Target, a DUF309 domain-containing protein from a Deltaproteobacteria bacterium: MAAARFPTGFGAAVRRFNAGEFFEAHEGFEELLDEVEGDDRWNLLVALIQVAVGYHKLTSDHPGAARMLRLGAEKLAAFPPIAWGVAVERLRRRIAEDLAALETGGAVGPWPAGAPPRIELVKGGPAAGAG

Starting binder, a nanobody (VHH): QVQLVESGGGLVQAGGTLKLSCAASGSRLMIIAMAWYRQAPGKQRELVASITWASSTEYADSVKGRFTISKDNAENTLYLRMNSLKPEDTAVYYCKAEILGRFSFVDYWGQGTQVTVSS

Folding the sequences together gives this model.
Amino acid sequence: MAAARFPTGFGAAVRRFNAGEFFEAHEGFEELLDEVEGDDRWNLLVALIQVAVGYHKLTSDHPGAARMLRLGAEKLAAFPPIAWGVAVERLRRRIAEDLAALETGGAVGPWPAGAPPRIELVKGGPAAGAG
Amino acid sequence: QVQLVESGGGLVQAGGTLKLSCAASGSRLMIIAMAWYRQAPGKQRELVASITWASSTEYADSVKGRFTISKDNAENTLYLRMNSLKPEDTAVYYCKAEILGRFSFVDYWGQGTQVTVSS
Repeated sequence: MAAARFPTGFGAAVRRFNAGEFFEAHEGFEELLDEVEGDDRWNLLVALIQVAVGYHKLTSDHPGAARMLRLGAEKLAAFPPIAWGVAVERLRRRIAEDLAALETGGAVGPWPAGAPPRIELVKGGPAAGAG
Repeated sequence: QVQLVESGGGLVQAGGTLKLSCAASGSRLMIIAMAWYRQAPGKQRELVASITWASSTEYADSVKGRFTISKDNAENTLYLRMNSLKPEDTAVYYCKAEILGRFSFVDYWGQGTQVTVSS
């Protein structure tokens, strides 16, 4: 299985996101944008940036988290369930759950399911820069 | 920096058709949504139509059924096709791009293009 190709540093940004360090994750994704300019990997990175910013806003109770997450999820819907080794559909489902919780309740905790959101990477043979 | 350049404005007879374009350029164009606004003499600037990157659209009631917003994500270009134009559509039309900044959206505006509809 051919491994997806993202610039060096993508794995580190994902690990930041999965550790709940959403601000740092978005910075890591932004640093990679120039290296993927002009293709759909760029658009996926932008969607991940939107999602990271959205969750950062959510943890700071900032108005606008829901809109950021919704627009990020809309962008992710343009991709297959797994795109360049990223489990896009799983992330979209989690965002939908969090958005639904925000729409139905006032005092929704930052993690309605009791666990933070994750960007899951799907392994498939050796990949350059895989961590 | 982001630059927005509108084109396609001009003078057209009532009932006519016009197509506006807005080309966005710059580095790291993390476009969230784009929109057309217009401002007629003596009036406040008003939303005409908006479109998200994923193509969700919104239209002002006064233009529904006559105007169509569209985009080309590969070229970062926004369009407005205006059919059945009326004198009351006369205005300066502005392109707006909503760009993802550090913690919030940042709005960028074009310089505007004049649309004049003669009776």

The site was a largely helical surface of the target, with hydrophobic patches bordered by charged residues. Positions are numbered sequentially along each chain, not by an antibody scheme. In CDR1 of the starting binder, Arg28 paired with target Glu30, Met30 lay against target Leu33, Val46 and Ile49, and Ile32 met target Leu71. In CDR2, Thr52, Trp53 and Ala54 covered target Asn43, Leu71, Glu74, Lys75 and Ala78. In CDR3, Glu98 and Arg102 formed salt bridges with target Arg67 and Glu27, respectively, while Leu100, Phe103 and Phe105 covered a stretch that included target Phe23, Gln50, Val53, His56 and Met68.

All structures and binding effects described here came from computation rather than measurement. Each variant was made from, and compared with, the best design at that point, termed the working design.

The first variant, E98T/F105Y, was predicted to bind far more weakly than the starting design. Binder Glu98 had formed a salt bridge with target Arg67, and Phe105 had rested on target Met68, but the variant could not be placed reliably on the target. Threonine is too short and lacks the charge to replace that bridge, and tyrosine adds a hydroxyl beside a nonpolar surface. Either could have contributed, and the starting design was kept.

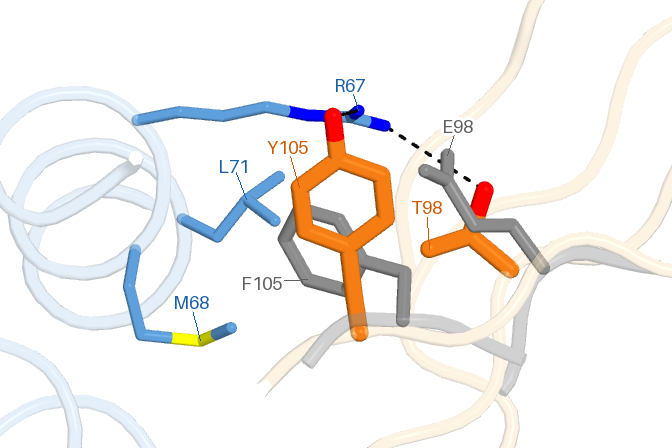
E98T/F105Y near target Arg67, Met68 and Leu71, with old side chains in gray, new ones in orange and target residues in blue. These views use one predicted model apiece and draw its polar contacts as dashes; some don't hold up in repeat predictions, and the text doesn't count them.

F103L appeared to help binding in the model and became the working design. Like phenylalanine, leucine lay against target Phe23 and His56 and kept a backbone hydrogen bond to target Lys57, but it also reached target Val53. Elsewhere, binder Met30 lost contact with target Leu33, and binder Leu100 with target Ile49. An aliphatic side chain may have fitted this patch more comfortably than a rigid ring.

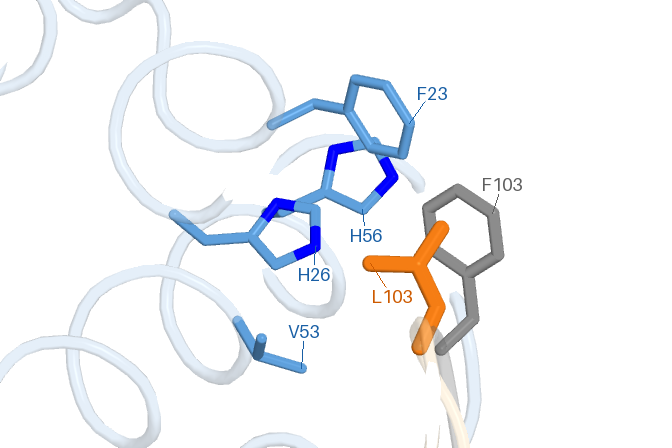
F103L beside target Phe23, His26, Val53 and His56.

Introducing R28L/E98R/L100I/S104I sharply lowered the predicted affinity and left the binding mode uncertain. In the working design, Arg28 had bonded to the backbone of target Glu30, touched target Leu33 and formed a salt bridge with target Asp34. Binder Glu98 had paired with target Arg67, Leu100 had covered target Gln50 and Met68, and Ser104 had no stable partner. The mutations removed the charge at position 28 and put a positive one opposite Arg67. These were plausible causes, although the four mutations could not be separated.

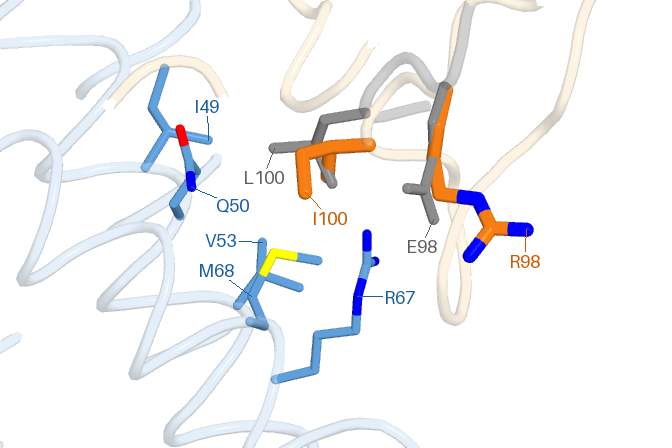
L100I and E98R, overlaid on the earlier design's pose, near target Ile49, Gln50, Val53, Arg67 and Met68.

For the R102G variant, computed affinity rose, and the mutation was carried forward. Binder Arg102 had formed a salt bridge with target Glu27, whereas glycine only grazed target His26, Glu30 and Val53. The contacts therefore did not explain the gain. An exposed salt bridge can be worth little once the cost of desolvating and ordering it is paid, and glycine may have let CDR3 turn more easily.

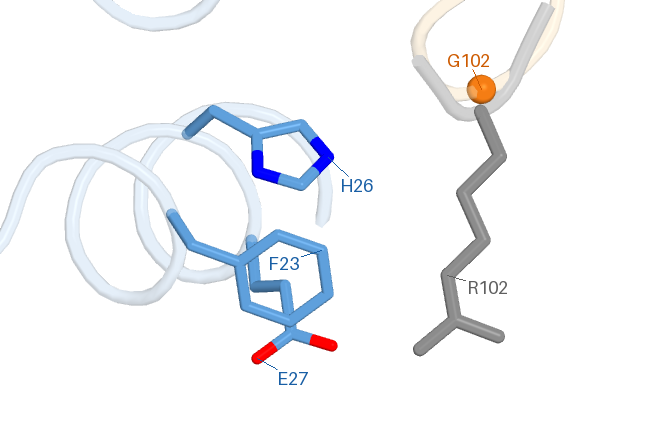
R102G near target Phe23, His26 and Glu27.

According to the prediction, T52R bound much worse than the working design. Binder Thr52 had both leaned on target Leu71 and hydrogen-bonded to target Glu74, a dual role suited to a small side chain carrying a methyl and a hydroxyl. Arginine might in principle have paired with Glu74, but no dependable complex emerged. Its length was probably hard to accommodate here.

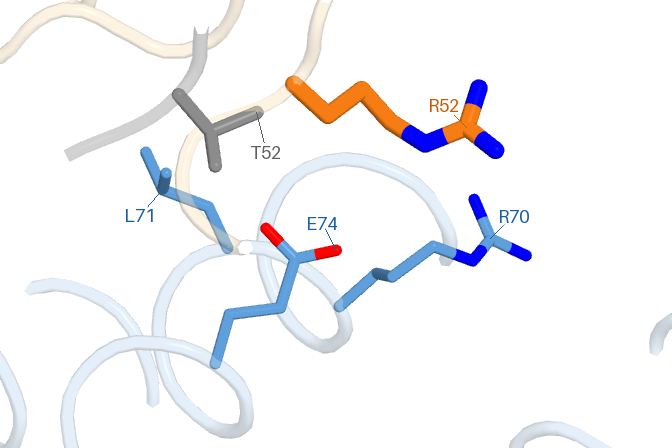
T52R near target Arg70, Leu71 and Glu74.

The M30R variant was also modelled as a far weaker binder, with no well-defined position on the target. Binder Met30 had been seated against target Val46 and Ile49. Arginine is similarly flexible but ends in a charged group, which would be costly to bury against these hydrocarbon side chains.

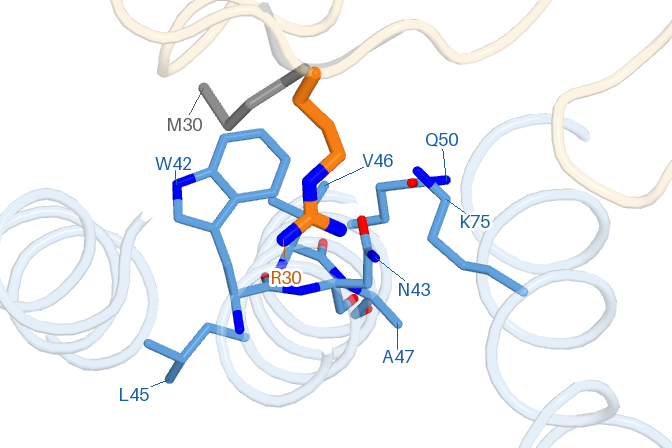
M30R, overlaid on the earlier design's pose, among target residues including Trp42, Leu45, Val46 and Gln50.

R28I/W53Y/F105I/V106T seemed to hurt predicted binding severely, and the model did not settle on a trustworthy arrangement. Isoleucine could not reproduce the polar bonds from binder Arg28 to target Glu30 and Asp34. Tyrosine offered a smaller ring than Trp53, which had spanned target Asn43, Lys75 and Ala78. Binder Phe105 had lain against target Arg67 and Met68, while Val106 had made no lasting contact. With several contact positions altered together, the loss could not be assigned to any one.

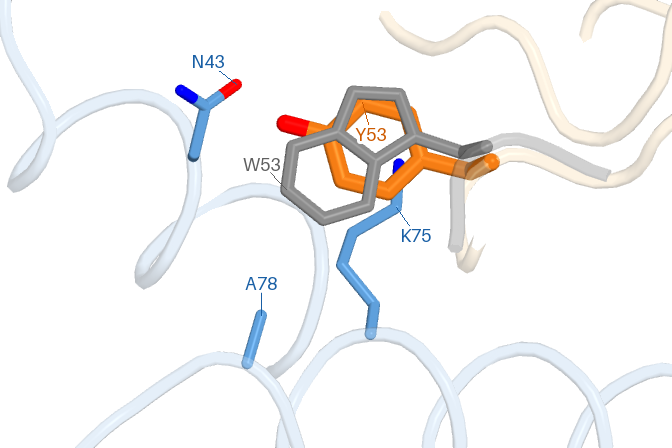
W53Y, overlaid on the earlier design's pose, beside target Asn43, Lys75 and Ala78.

Introducing R28Y/M30F greatly reduced the expected affinity, again without a reliable model of the complex. Tyrosine could not replace the salt bridge from binder Arg28 to target Asp34. Phenylalanine preserved the hydrophobic character of binder Met30, but its ring may have been too broad and stiff for the space beside target Val46 and Ile49. The two effects were not separated, and the working design remained F103L/R102G.

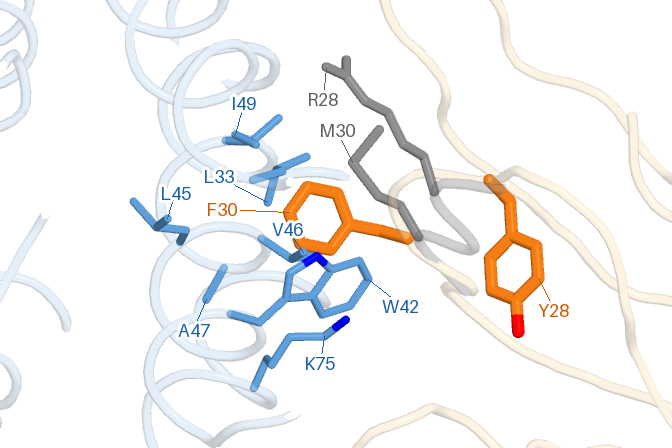
R28Y/M30F, overlaid on the earlier design's pose, with target residues including Leu33, Trp42, Val46 and Ile49.

For the G102N variant, predicted affinity fell. Asparagine kept only a faint contact with target His26, losing glycine's equally light approaches to target Glu30 and Val53. Glycine had now outperformed both arginine and asparagine, suggesting that this position benefited more from compactness or backbone freedom than from a polar side chain.

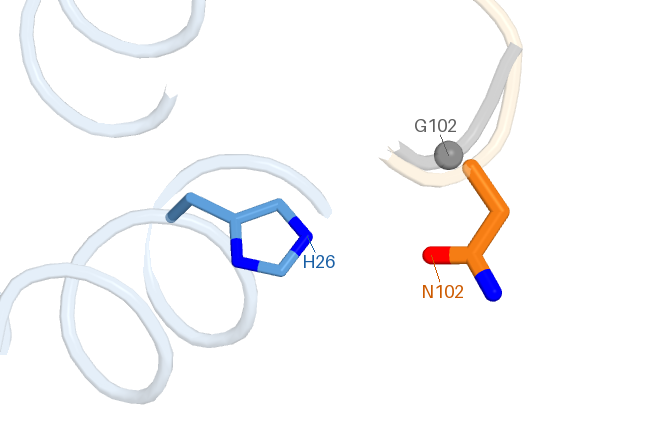
G102N beside target His26.

In the prediction, I32A/S104E bound better than the working design and replaced it. Binder Ile32 had pressed against target Gln50 and Leu71, which alanine only brushed. Glu104 formed a salt bridge with target Lys57, where serine had lacked a steady partner. Binder Phe105 also gained contact with target Leu71, while binder Met30 lost target Ile49. The new charge pair was an appealing explanation, but the smaller residue at position 32 may also have relieved crowding, and neither mutation was tested alone.

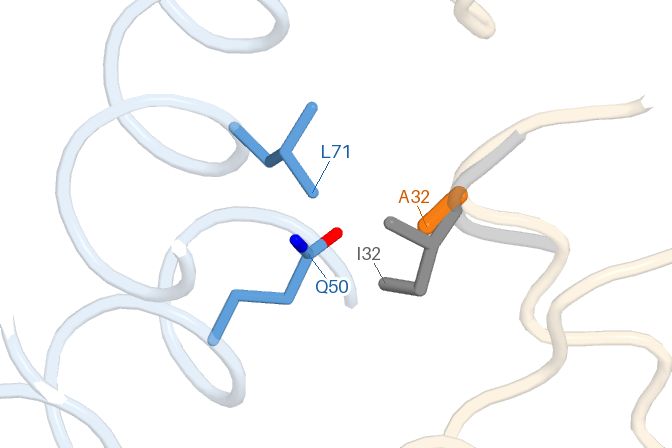
I32A beside target Gln50 and Leu71.

The S56N/L100N variant was computed to bind far more weakly. Binder position 56 stayed in marginal contact with target Glu74. Asn100 remained against target Met68 and hydrogen-bonded to target Gln50, on which leucine had packed. Although binder Ala32 and Phe105 gained contact with target Leu71 and Arg67, respectively, CDR2 loosened: Thr52 lost its hold on target Leu71 and Glu74, and Trp53 left target Asn43. The new hydrogen bond apparently did not make up for the loss of a nonpolar side chain and the disturbance of CDR2.

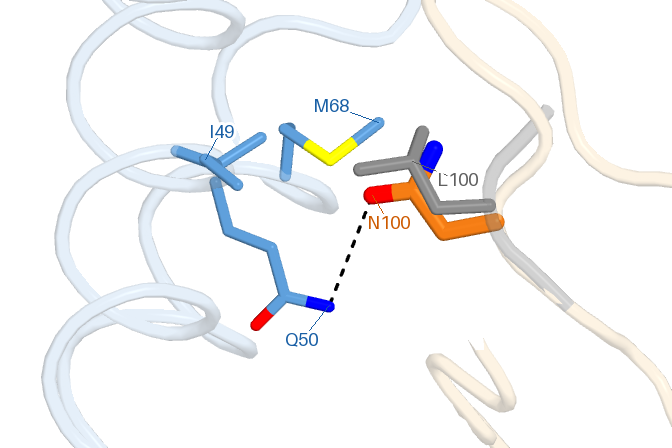
L100N near target Ile49, Gln50 and Met68.

L103F appeared to hurt binding in the model. The restored phenylalanine kept leucine's contacts with target Phe23, Val53 and His56, as well as the backbone bond to target Lys57, and additionally touched target His26. Broader contact thus did not account for the outcome. Leucine had been preferred in two different backgrounds, which supported the inference that the ring fitted this patch less well.

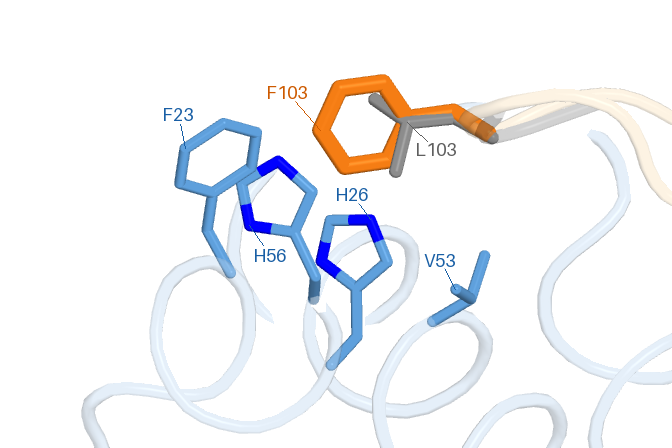
L103F beside target Phe23, His26, Val53 and His56.

Introducing S55G/G101R/L103M/F105L raised the predicted affinity, and all four mutations entered the working design. Binder positions 55 and 101 had no consistent target contact before or after. Met103 retained leucine's contacts and extended to target His26, as phenylalanine had, but with a flexible, unbranched chain. Leu105 stayed on target Met68 and gave up target Leu71. Elsewhere, binder Ser56 gained a hydrogen bond to target Glu74, and binder Ile31 lost a backbone hydrogen bond to target Lys75. A better fit at position 103 was plausible, but so were indirect effects on loop shape, and no single mutation could be credited.

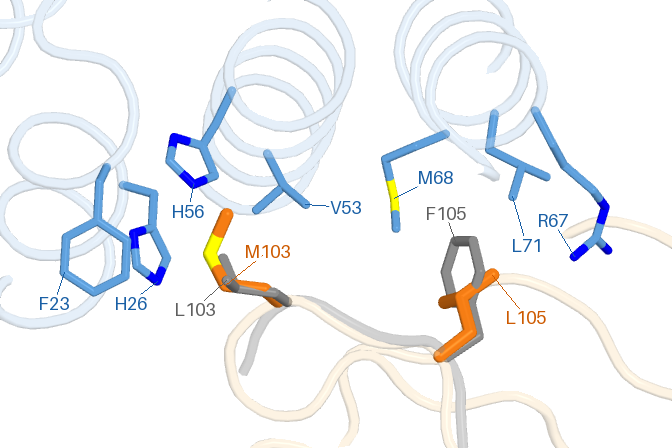
L103M and F105L with target Phe23, His26, Val53, His56, Arg67, Met68 and Leu71.

For the R28I variant, modelled affinity dropped. Isoleucine found no stable partner, so the hydrogen bond to the backbone of target Glu30 and the salt bridge with target Asp34 both disappeared. Binder Trp53 also lost target Ala78, and binder Leu100 lost target Gln50. Tested alone, this mutation suggested that Arg28 helped to seat the whole binder. The decline was milder than for R28I/W53Y/F105I/V106T, hinting that the other mutations had added to that loss, although the backgrounds differed.

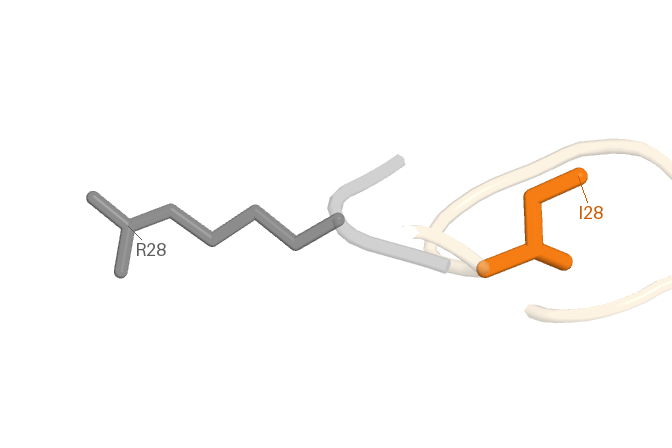
R28I, with the old binder overlaid on the new pose and no target residue near enough to be drawn.

According to the prediction, A33S/T52I/E104D/L105Y bound worse than the working design. Binder position 33 still only skimmed target Arg67, and Asp104 preserved the salt bridge with target Lys57. Tyr105 kept target Met68, reached target Leu71 and hydrogen-bonded to target Gln50. Ile52 lay against target Leu71 and Glu74 but lacked threonine's hydroxyl, and the hydrogen bonds to Glu74 from binder positions 52 and 56 were both lost. Leaving that carboxylate without these partners may have outweighed the added contacts, though this was not isolated.

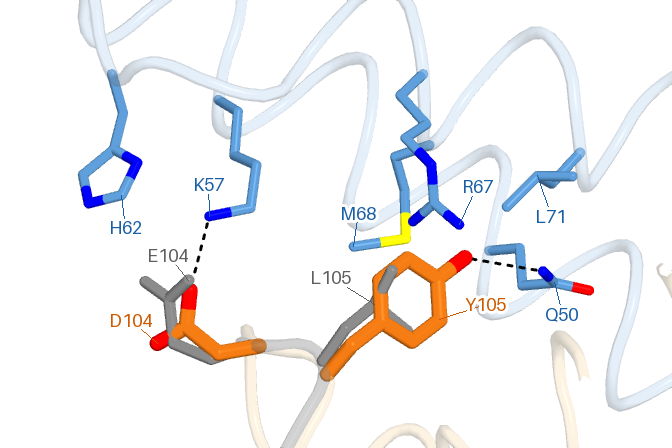
E104D and L105Y with target Gln50, Lys57, His62, Arg67, Met68 and Leu71.

The S56G/L100R variant was predicted to bind much more weakly. Glycine removed the hydrogen bond from binder Ser56 to target Glu74. Arg100 gave up leucine's packing on target Gln50, lying instead along target Ile49 and Met68 and forming a salt bridge with target Glu30. Bringing a charge into this largely nonpolar area may have cost more than the bridge returned. As in S56N/L100N, positions 56 and 100 changed together, so their contributions remained unresolved.

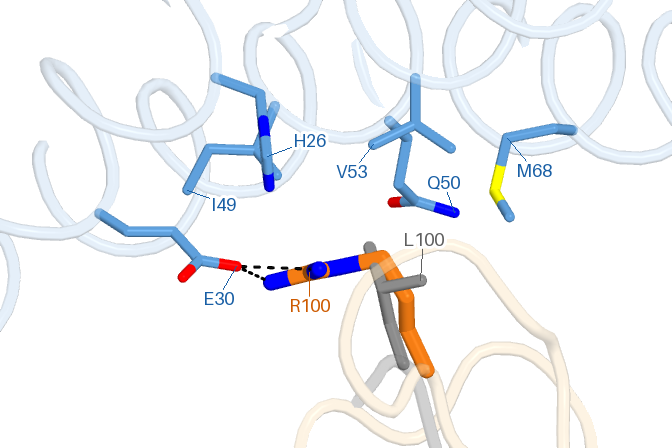
L100R among target His26, Glu30, Ile49, Gln50, Val53 and Met68.

The best design overall was therefore the one obtained with S55G/G101R/L103M/F105L, which differed from the start by I32A/S55G/G101R/R102G/F103M/S104E/F105L. It was predicted to bind far better than the starting nanobody, and its interface was modelled with confidence.

Final sequence: QVQLVESGGGLVQAGGTLKLSCAASGSRLMIAAMAWYRQAPGKQRELVASITWAGSTEYADSVKGRFTISKDNAENTLYLRMNSLKPEDTAVYYCKAEILRGMELVDYWGQGTQVTVSS

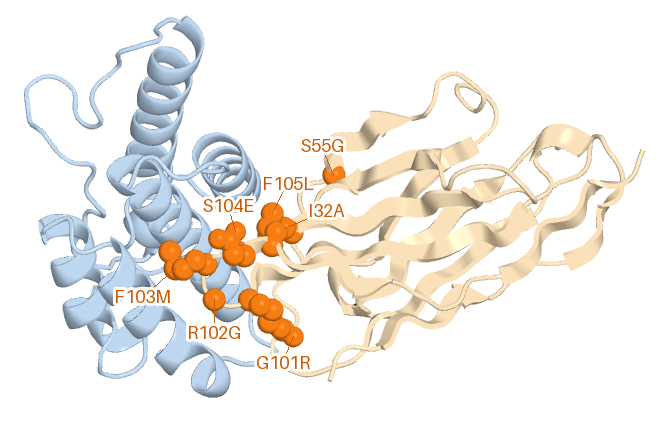
The whole final complex, with the target in pale blue, the binder in pale orange and side chains that differ from the start as orange spheres.

Overall, the predictions favored flexible nonpolar side chains on the target's hydrophobic patches, with complementary polar groups around them. Binder Met30 suited target Leu33, Trp42, Val46 and Ile49, and an aliphatic residue at binder position 103, leucine or the final methionine, suited the patch around target Phe23, Val53 and His56. Single mutations also supported binder Arg28 opposite target Glu30 and Asp34, a small residue such as Thr52 beside target Leu71 and Glu74, and glycine at position 102. On evidence from combined mutations only, the predictions favored binder Glu98 and Glu104 opposite target Arg67 and Lys57, Trp53 across target Asn43, Lys75 and Ala78, a Ser56 hydroxyl toward target Glu74, and Leu100 and Leu105 against target Gln50 and Met68, respectively. They disfavored arginine at binder positions 30 and 52, phenylalanine at 103, arginine or asparagine at 102, and loss of Arg28, as well as combinations that removed the acid at 98 or put a polar side chain at 100.